Q: The starting design is a 73-residue minibinder against an AsnC/Lrp ligand binding domain-containing transcription regulator from Alphaproteobacteria.

Target: MTCLFVQIRCRPGTAYEVAAQIVMREIHSELYSTSGDFDLMMKLYVSNGEDIGMFINDNLLNIDGIERTYTIQTFKAF

Starting binder: GLRLLFKIRRRPDDGGDDDGEDVIEFEVELEDEDTGERRTYRRVVPASTSREEIAREFLRFLDSAEARFARLQ

Here is the predicted structure of the unmutated complex.
């Protein structure tokens, strides 16, 4: 499994509904609201060898309210 | 104004060894930006709860926390 962090920017006023939609899709291990340029931070795991870009497109980018995502792929922790 | 930050995560139930099922934990921090008053509220639901129901409970939890916070002043 590969651990990902995805930063999500939402249209103003949509972050709660976007968070609810992410919950319904059950793709995250943790979901946070954040301050700054992004509204949400999501932690999730994908299978090794997964096409991460396609996974994000198929599972996140069709949620109404999401304007941008940035994916941070992790390497093994020390 | 009112500042609201939340977290949703799946975790093992605190009350058990390995025979407890996982829970979905909601946490919200509310701050009144004018007074500096701050409170944190938490709720758990069983991870076996349907995804649709978890999403509904999350939104209800946020509404309830805001109402409880408003009653403080």
């Amino acid at each position: 499994m590969t651990c990902l962090f995805v930063q999500i920017r939402c249209r103003p006023g949509t972050a709660y509904e976007v968070a609810a939609q992410i919950v319904m899709r059950e793709i995250h291990s943790e979901l946070y609201s954040t301050s700054g340029d992004f509204d949400l931070m999501m932690k999730l795991y994908v299978s090794n060898g997964e096409d991460i870009g396609m996974f994000i497109n198929d599972n996140l980018l069709n949620i109404d309210g999401i304007e941008r995502t940035y994916t941070i792929q992790t390497f093994k922790a020390f | 104004g009112l500042r609201l930050l939340f977290k949703i995560r799946r975790r093992p139930d605190d009350g058990g060894d390995d025979d407890g099922e996982d829970v979905i934990e909601f946490e919200v921090e509310l701050e009144d930006e004018d007074t500096g008053e701050r409170r944190t509220y938490r709720r758990v639901v069983p991870a076996s709860t349907s995804r649709e129901e978890i999403a509904r409970e999350f939104l209800r939890f946020l509404d309830s926390a805001e109402a409880r916070f408003a009653r403080l002043q």

How does it sit on the target?

A: It has no reliable placement, so no contacts can be assigned. All structures and binding effects here are model predictions, and experiments might show otherwise.

Q: What does isoleucine in place of Ala55, in the binder's helix, do?

A: The substitution is predicted to diminish binding. The binder remains unplaced, leaving the cause unclear, and the start stays as the working design.

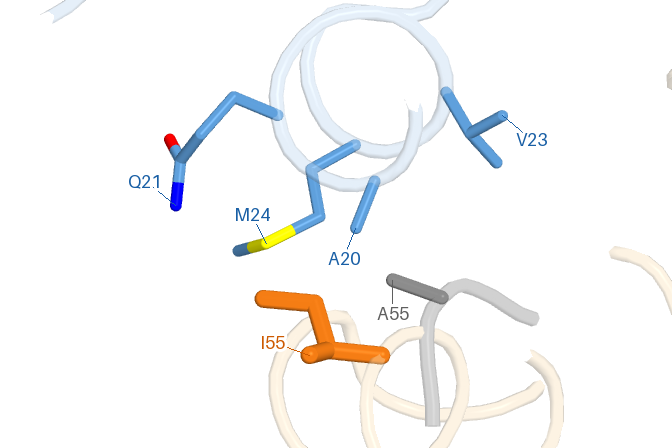
Isoleucine (orange) in place of Ala55 (gray), with target Ala20, Gln21, Val23 and Met24 in blue. Throughout, dashed lines are the polar contacts of just the one model drawn; some don't hold up in repeat predictions, and the text doesn't count them.

Q: How about leucine in place of both Lys7 in the first strand and Ile54 in the helix, with glycine in place of Phe58?

A: Together they are predicted to diminish binding. No dependable pose emerges, though glycine may destabilize the helix.

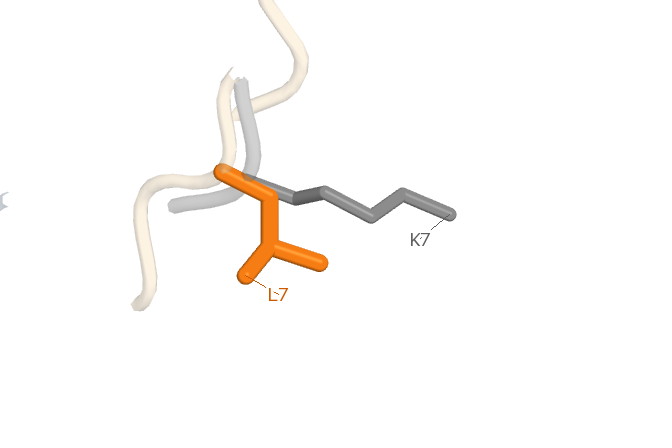
Leucine in place of Lys7, with the old binder overlaid on the new pose and no target residue nearby.

Q: And arginine in place of Phe6, lysine in place of Arg51 and phenylalanine in place of Ile54?

A: Predicted binding diminishes with these strand and helix substitutions. There is still no settled interface to explain why.

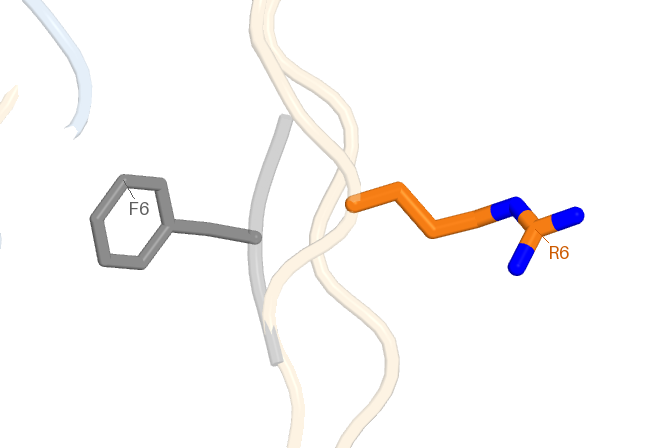
Arginine in place of Phe6, with the old binder overlaid on the new pose and no target residue nearby.

Q: What comes of leucine in place of Arg9, serine in place of Gly16 and alanine in place of Arg60?

A: These strand, loop and helix substitutions leave predicted binding about the same. Placement stays uncertain, and none is kept.

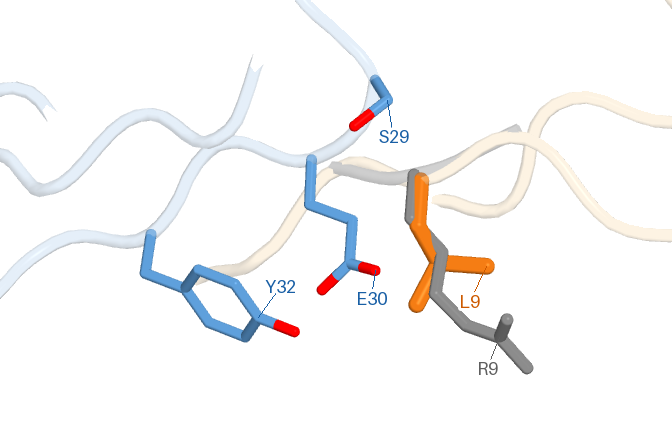
Leucine in place of Arg9, beside target Ser29, Glu30 and Tyr32.

Q: Suppose the helix takes tryptophan in place of Arg51, phenylalanine in place of Ala55 and isoleucine in place of Leu62?

A: That combination is predicted to diminish binding, with no trustworthy contacts to suggest a reason. The start remains the working design.

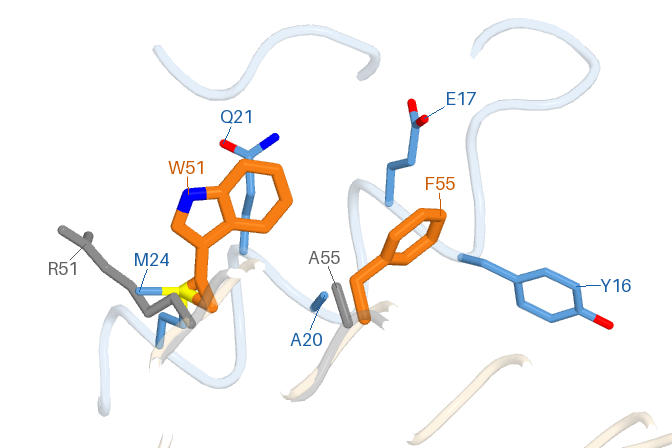
Tryptophan in place of Arg51 and phenylalanine in place of Ala55, with the old binder overlaid on the new pose, near target Tyr16, Ala20 and Met24.

Q: What about aspartate in place of Leu5, alanine in place of Lys7 and glycine in place of Arg51?

A: The old residues have no assignable partners. This set is predicted to boost binding greatly and gives the new working design. The binder now has a defined position: its Asp5 grazes target Ser33, Ala7 rests on target Tyr32, and the Gly51 backbone hydrogen-bonds to target Glu26. Removing two long, positive side chains may let the strand and helix approach, but no single substitution can take the credit.

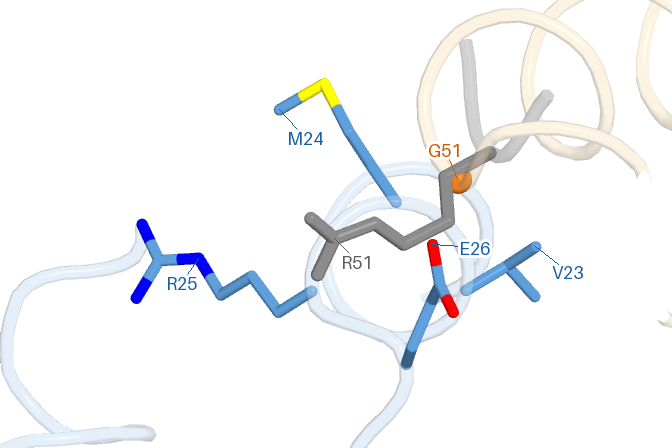
Glycine in place of Arg51, near target Val23, Met24, Arg25 and Glu26.

Q: How does lysine in place of Ile54 fare?

A: Binder Ile54 lies against target Val23. Lysine is predicted to boost binding and is carried forward. It forms a salt bridge with target Glu26, suggesting that pairing with this acidic loop residue is worth more than the hydrophobic contact it replaces.

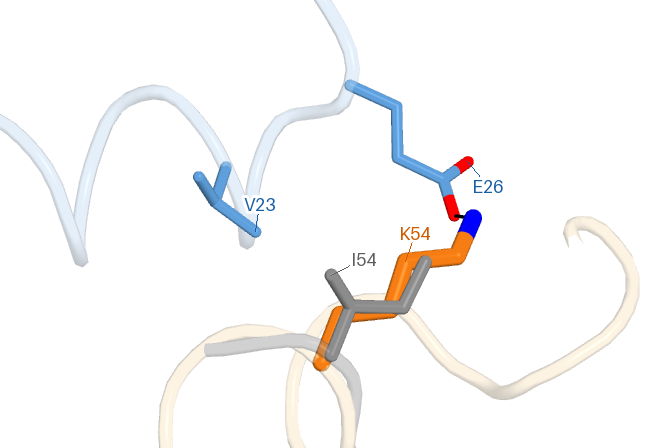
Lysine in place of Ile54, with target Val23 and Glu26.

Q: And proline in place of Asp19?

A: Asp19 sits in a binder loop without a lasting target contact. Predicted binding is essentially unchanged, probably because proline finds no partner either. The working design keeps aspartate.

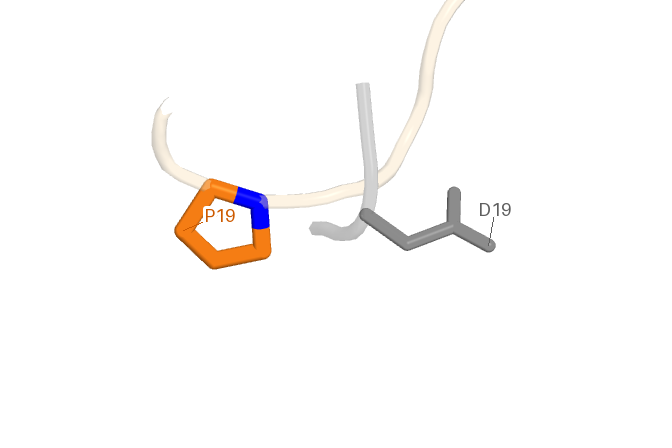
Proline in place of Asp19, with the old binder overlaid on the new pose and no target residue nearby.

Q: What follows from isoleucine in place of Phe6, tyrosine in place of Phe58 and phenylalanine in place of Leu62?

A: Binder Phe6 nestles among target Tyr16, Ala19, Ser33 and Leu40, pairing backbones with Ser33. From the helix, Phe58 covers target Ala19 and Ala20, and Leu62 meets target Tyr16. The substitutions are predicted to diminish binding sharply. Ile6 holds only Ser33, Phe62 has no stable contact, and binder Leu4 loses Tyr16. Tyr58 keeps both alanines and adds packing and a hydrogen bond to Tyr16's backbone, apparently too little to offset the lost hydrophobic contacts.

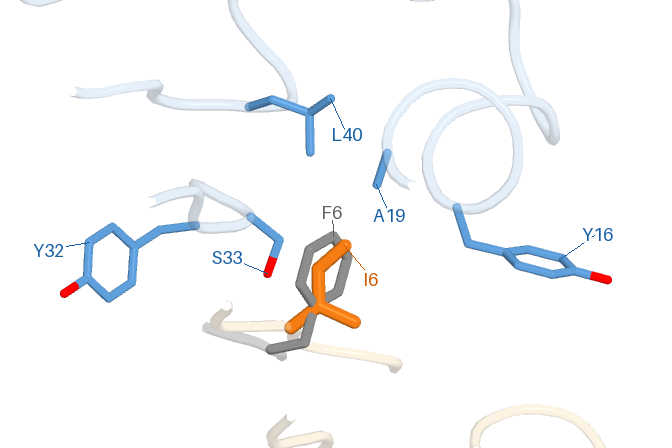
Isoleucine in place of Phe6, among target Tyr16, Ala19, Tyr32, Ser33 and Leu40.

Q: How about phenylalanine in place of Ile8, phenylalanine in place of Ser50 and tyrosine in place of Lys54?

A: Binder Ile8 touches target Val23 and Leu31, pairing backbones with the latter. Ser50 brushes target Glu26, the salt-bridge partner of Lys54. Predicted binding diminishes greatly, and the binder loses its defined position. The three rings may crowd the interface, and tyrosine cannot supply the positive charge.

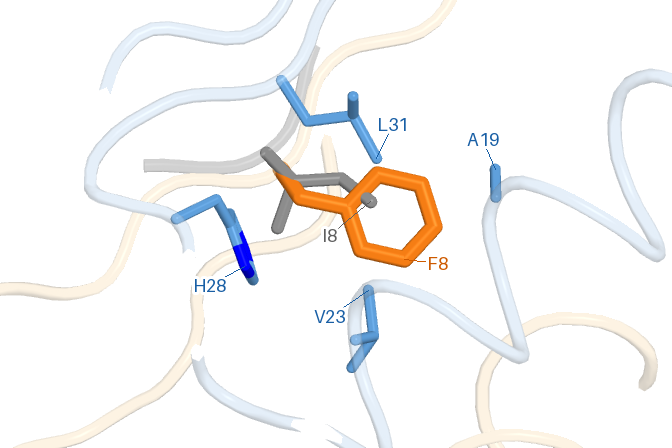
Phenylalanine in place of Ile8, with target Ala19, Val23, His28 and Leu31.

Q: And alanine in place of Thr49, aspartate in place of Glu52 and histidine in place of Phe58?

A: Thr49 skims target Glu26, Glu52 leans on target Met24, and Phe58 covers the two target alanines. This trio is predicted to diminish binding severely. No reliable pose survives. Polar histidine may suit the alanine patch poorly, though its effect is not isolated.

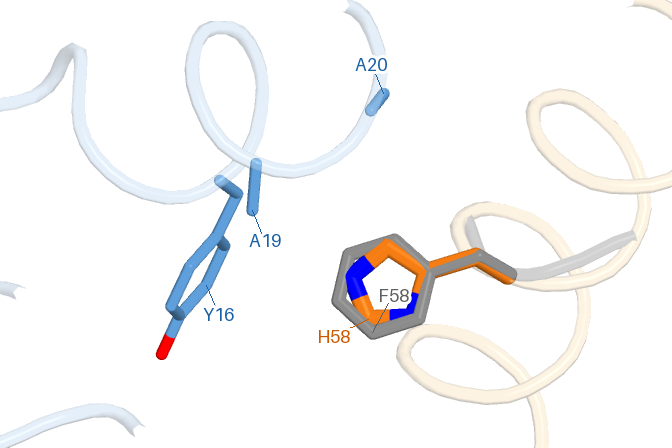
Histidine in place of Phe58, facing target Tyr16, Ala19 and Ala20.

Q: What happens with threonine in place of Phe6, valine in place of Gly51 and phenylalanine in place of Glu66?

A: Phe6 fills the patch around target Tyr16 and Leu40, Gly51 bonds to target Glu26, and Glu66 just reaches Tyr16. Modelled binding is greatly diminished, and placement becomes uncertain. Threonine probably cannot fill the ring's space, while branched valine may obstruct the approach that glycine allows.

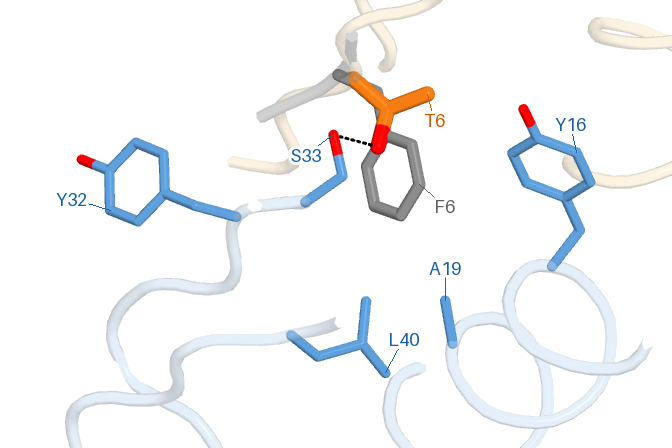
Threonine in place of Phe6, among target Tyr16, Ala19, Tyr32, Ser33 and Leu40.

Q: What does arginine in place of Glu52 do?

A: Binder Glu52 rests against target Met24. Reversing the charge leaves predicted binding about level, so glutamate stays. Arginine only brushes Met24, suggesting that neither charge nor close packing matters much here.

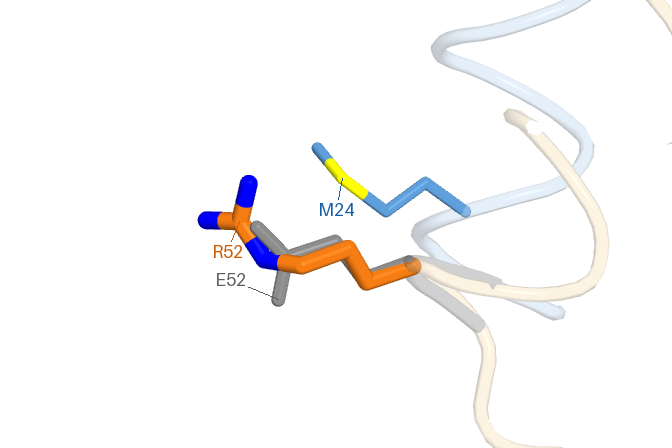
Arginine in place of Glu52, beside target Met24.

Q: And lysine in place of Arg9, tyrosine in place of Phe58 and isoleucine in place of Leu59?

A: Arg9 lies along target Glu30, Phe58 against target Ala19 and Ala20, and Leu59 against target Tyr16 and Ala20. The set is predicted to diminish binding markedly. Lys9 adds target Tyr32 and Tyr58 retains both alanines, but Ile59 loses Tyr16 and scarcely reaches Ala20, which binder Ala55 also loses. Isoleucine's branching near the backbone may spoil the fit between the helices, although tyrosine could contribute.

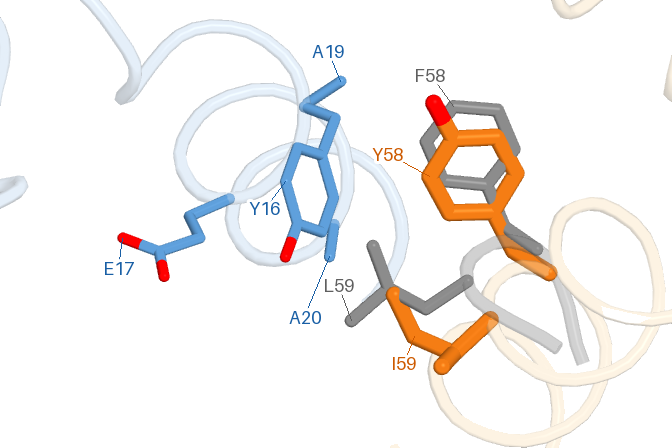
Tyrosine in place of Phe58 and isoleucine in place of Leu59, with target Tyr16, Glu17, Ala19 and Ala20.

Q: How does asparagine in place of Lys54 compare?

A: Lys54 makes the salt bridge to target Glu26. Asparagine is predicted to diminish binding, so lysine stays. Shorter and neutral, it only grazes target Val23 and Glu26. Binder Asp5 gains a hydrogen bond to target Ser33, and binder Arg10 a salt bridge to Glu26, but these apparently fail to compensate.

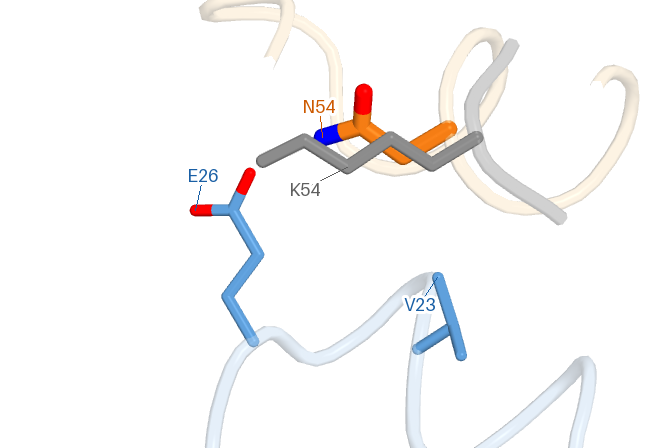
Asparagine in place of Lys54, with target Val23 and Glu26.

Q: What about leucine in place of Arg9, valine in place of Ile24 and methionine in place of Glu57?

A: Arg9 contacts target Glu30, while Ile24 in the binder's second strand and Glu57 in its helix have no regular target partner. These substitutions are predicted to boost binding, and all join the working design. Leu9 spans target Glu30 and Tyr32, binder Ile8 gains target His28, and Gly51 loses its bond to target Glu26. Val24 and Met57 make no persistent target contact.

Better hydrophobic packing along the strand is a plausible cause, but leucine's share is not isolated. It also appears in an earlier design with unchanged predicted binding, where there may be no seated strand for it to help.

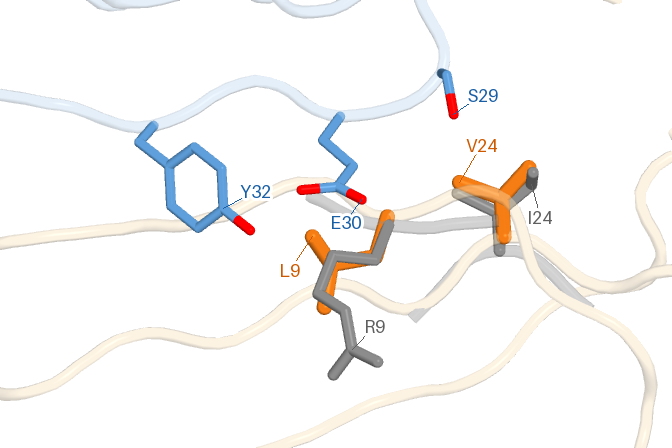
Leucine in place of Arg9 and valine in place of Ile24, with target Ser29, Glu30 and Tyr32.

Q: Which design is best overall?

A: That one, whose substitutions together are predicted to boost binding far beyond the start. It carries Asp5, Ala7, Leu9, Val24, Gly51, Lys54 and Met57, and its modelled interface is well defined.

Final binder: GLRLDFAILRRPDDGGDDDGEDVVEFEVELEDEDTGERRTYRRVVPASTSGEEKARMFLRFLDSAEARFARLQ

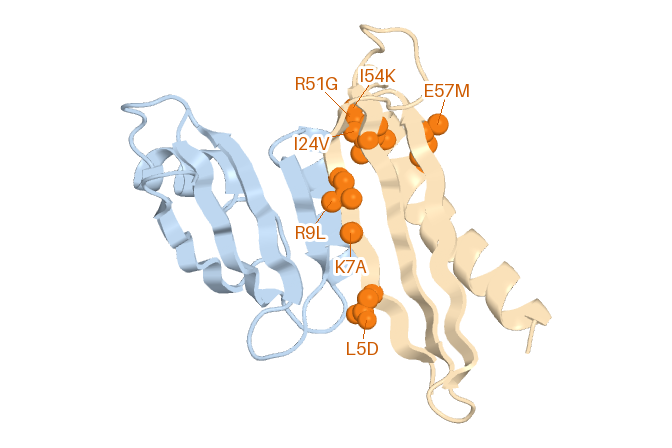
The final complex, with the target pale blue, the binder pale orange and side chains that differ from the start as orange spheres.

Q: What does this target want from a binder?

A: The predictions favor a strand that pairs with the target's own, through backbone hydrogen bonds from binder Phe6, Ile8 and Arg10 to target Ser33, Leu31 and Ser29, respectively. A large aromatic suits binder position 6 and an aliphatic side chain suits position 8, while small Ala7 and nonpolar Leu9 meet target Tyr32.

Alongside, they favor a hydrophobic helix face, with binder Ala55, Phe58, Leu59 and Leu62 covering target Tyr16, Ala19, Ala20 and Met24, helped by Leu4 from the strand. The clearest single preference is positive lysine at binder position 54, opposite target Glu26.

They disfavor losing that charge. On evidence from combined substitutions only, they also argue against replacing binder Phe6, Phe58 or the helix leucines at 59 and 62, and against adding bulk at positions 8 and 51.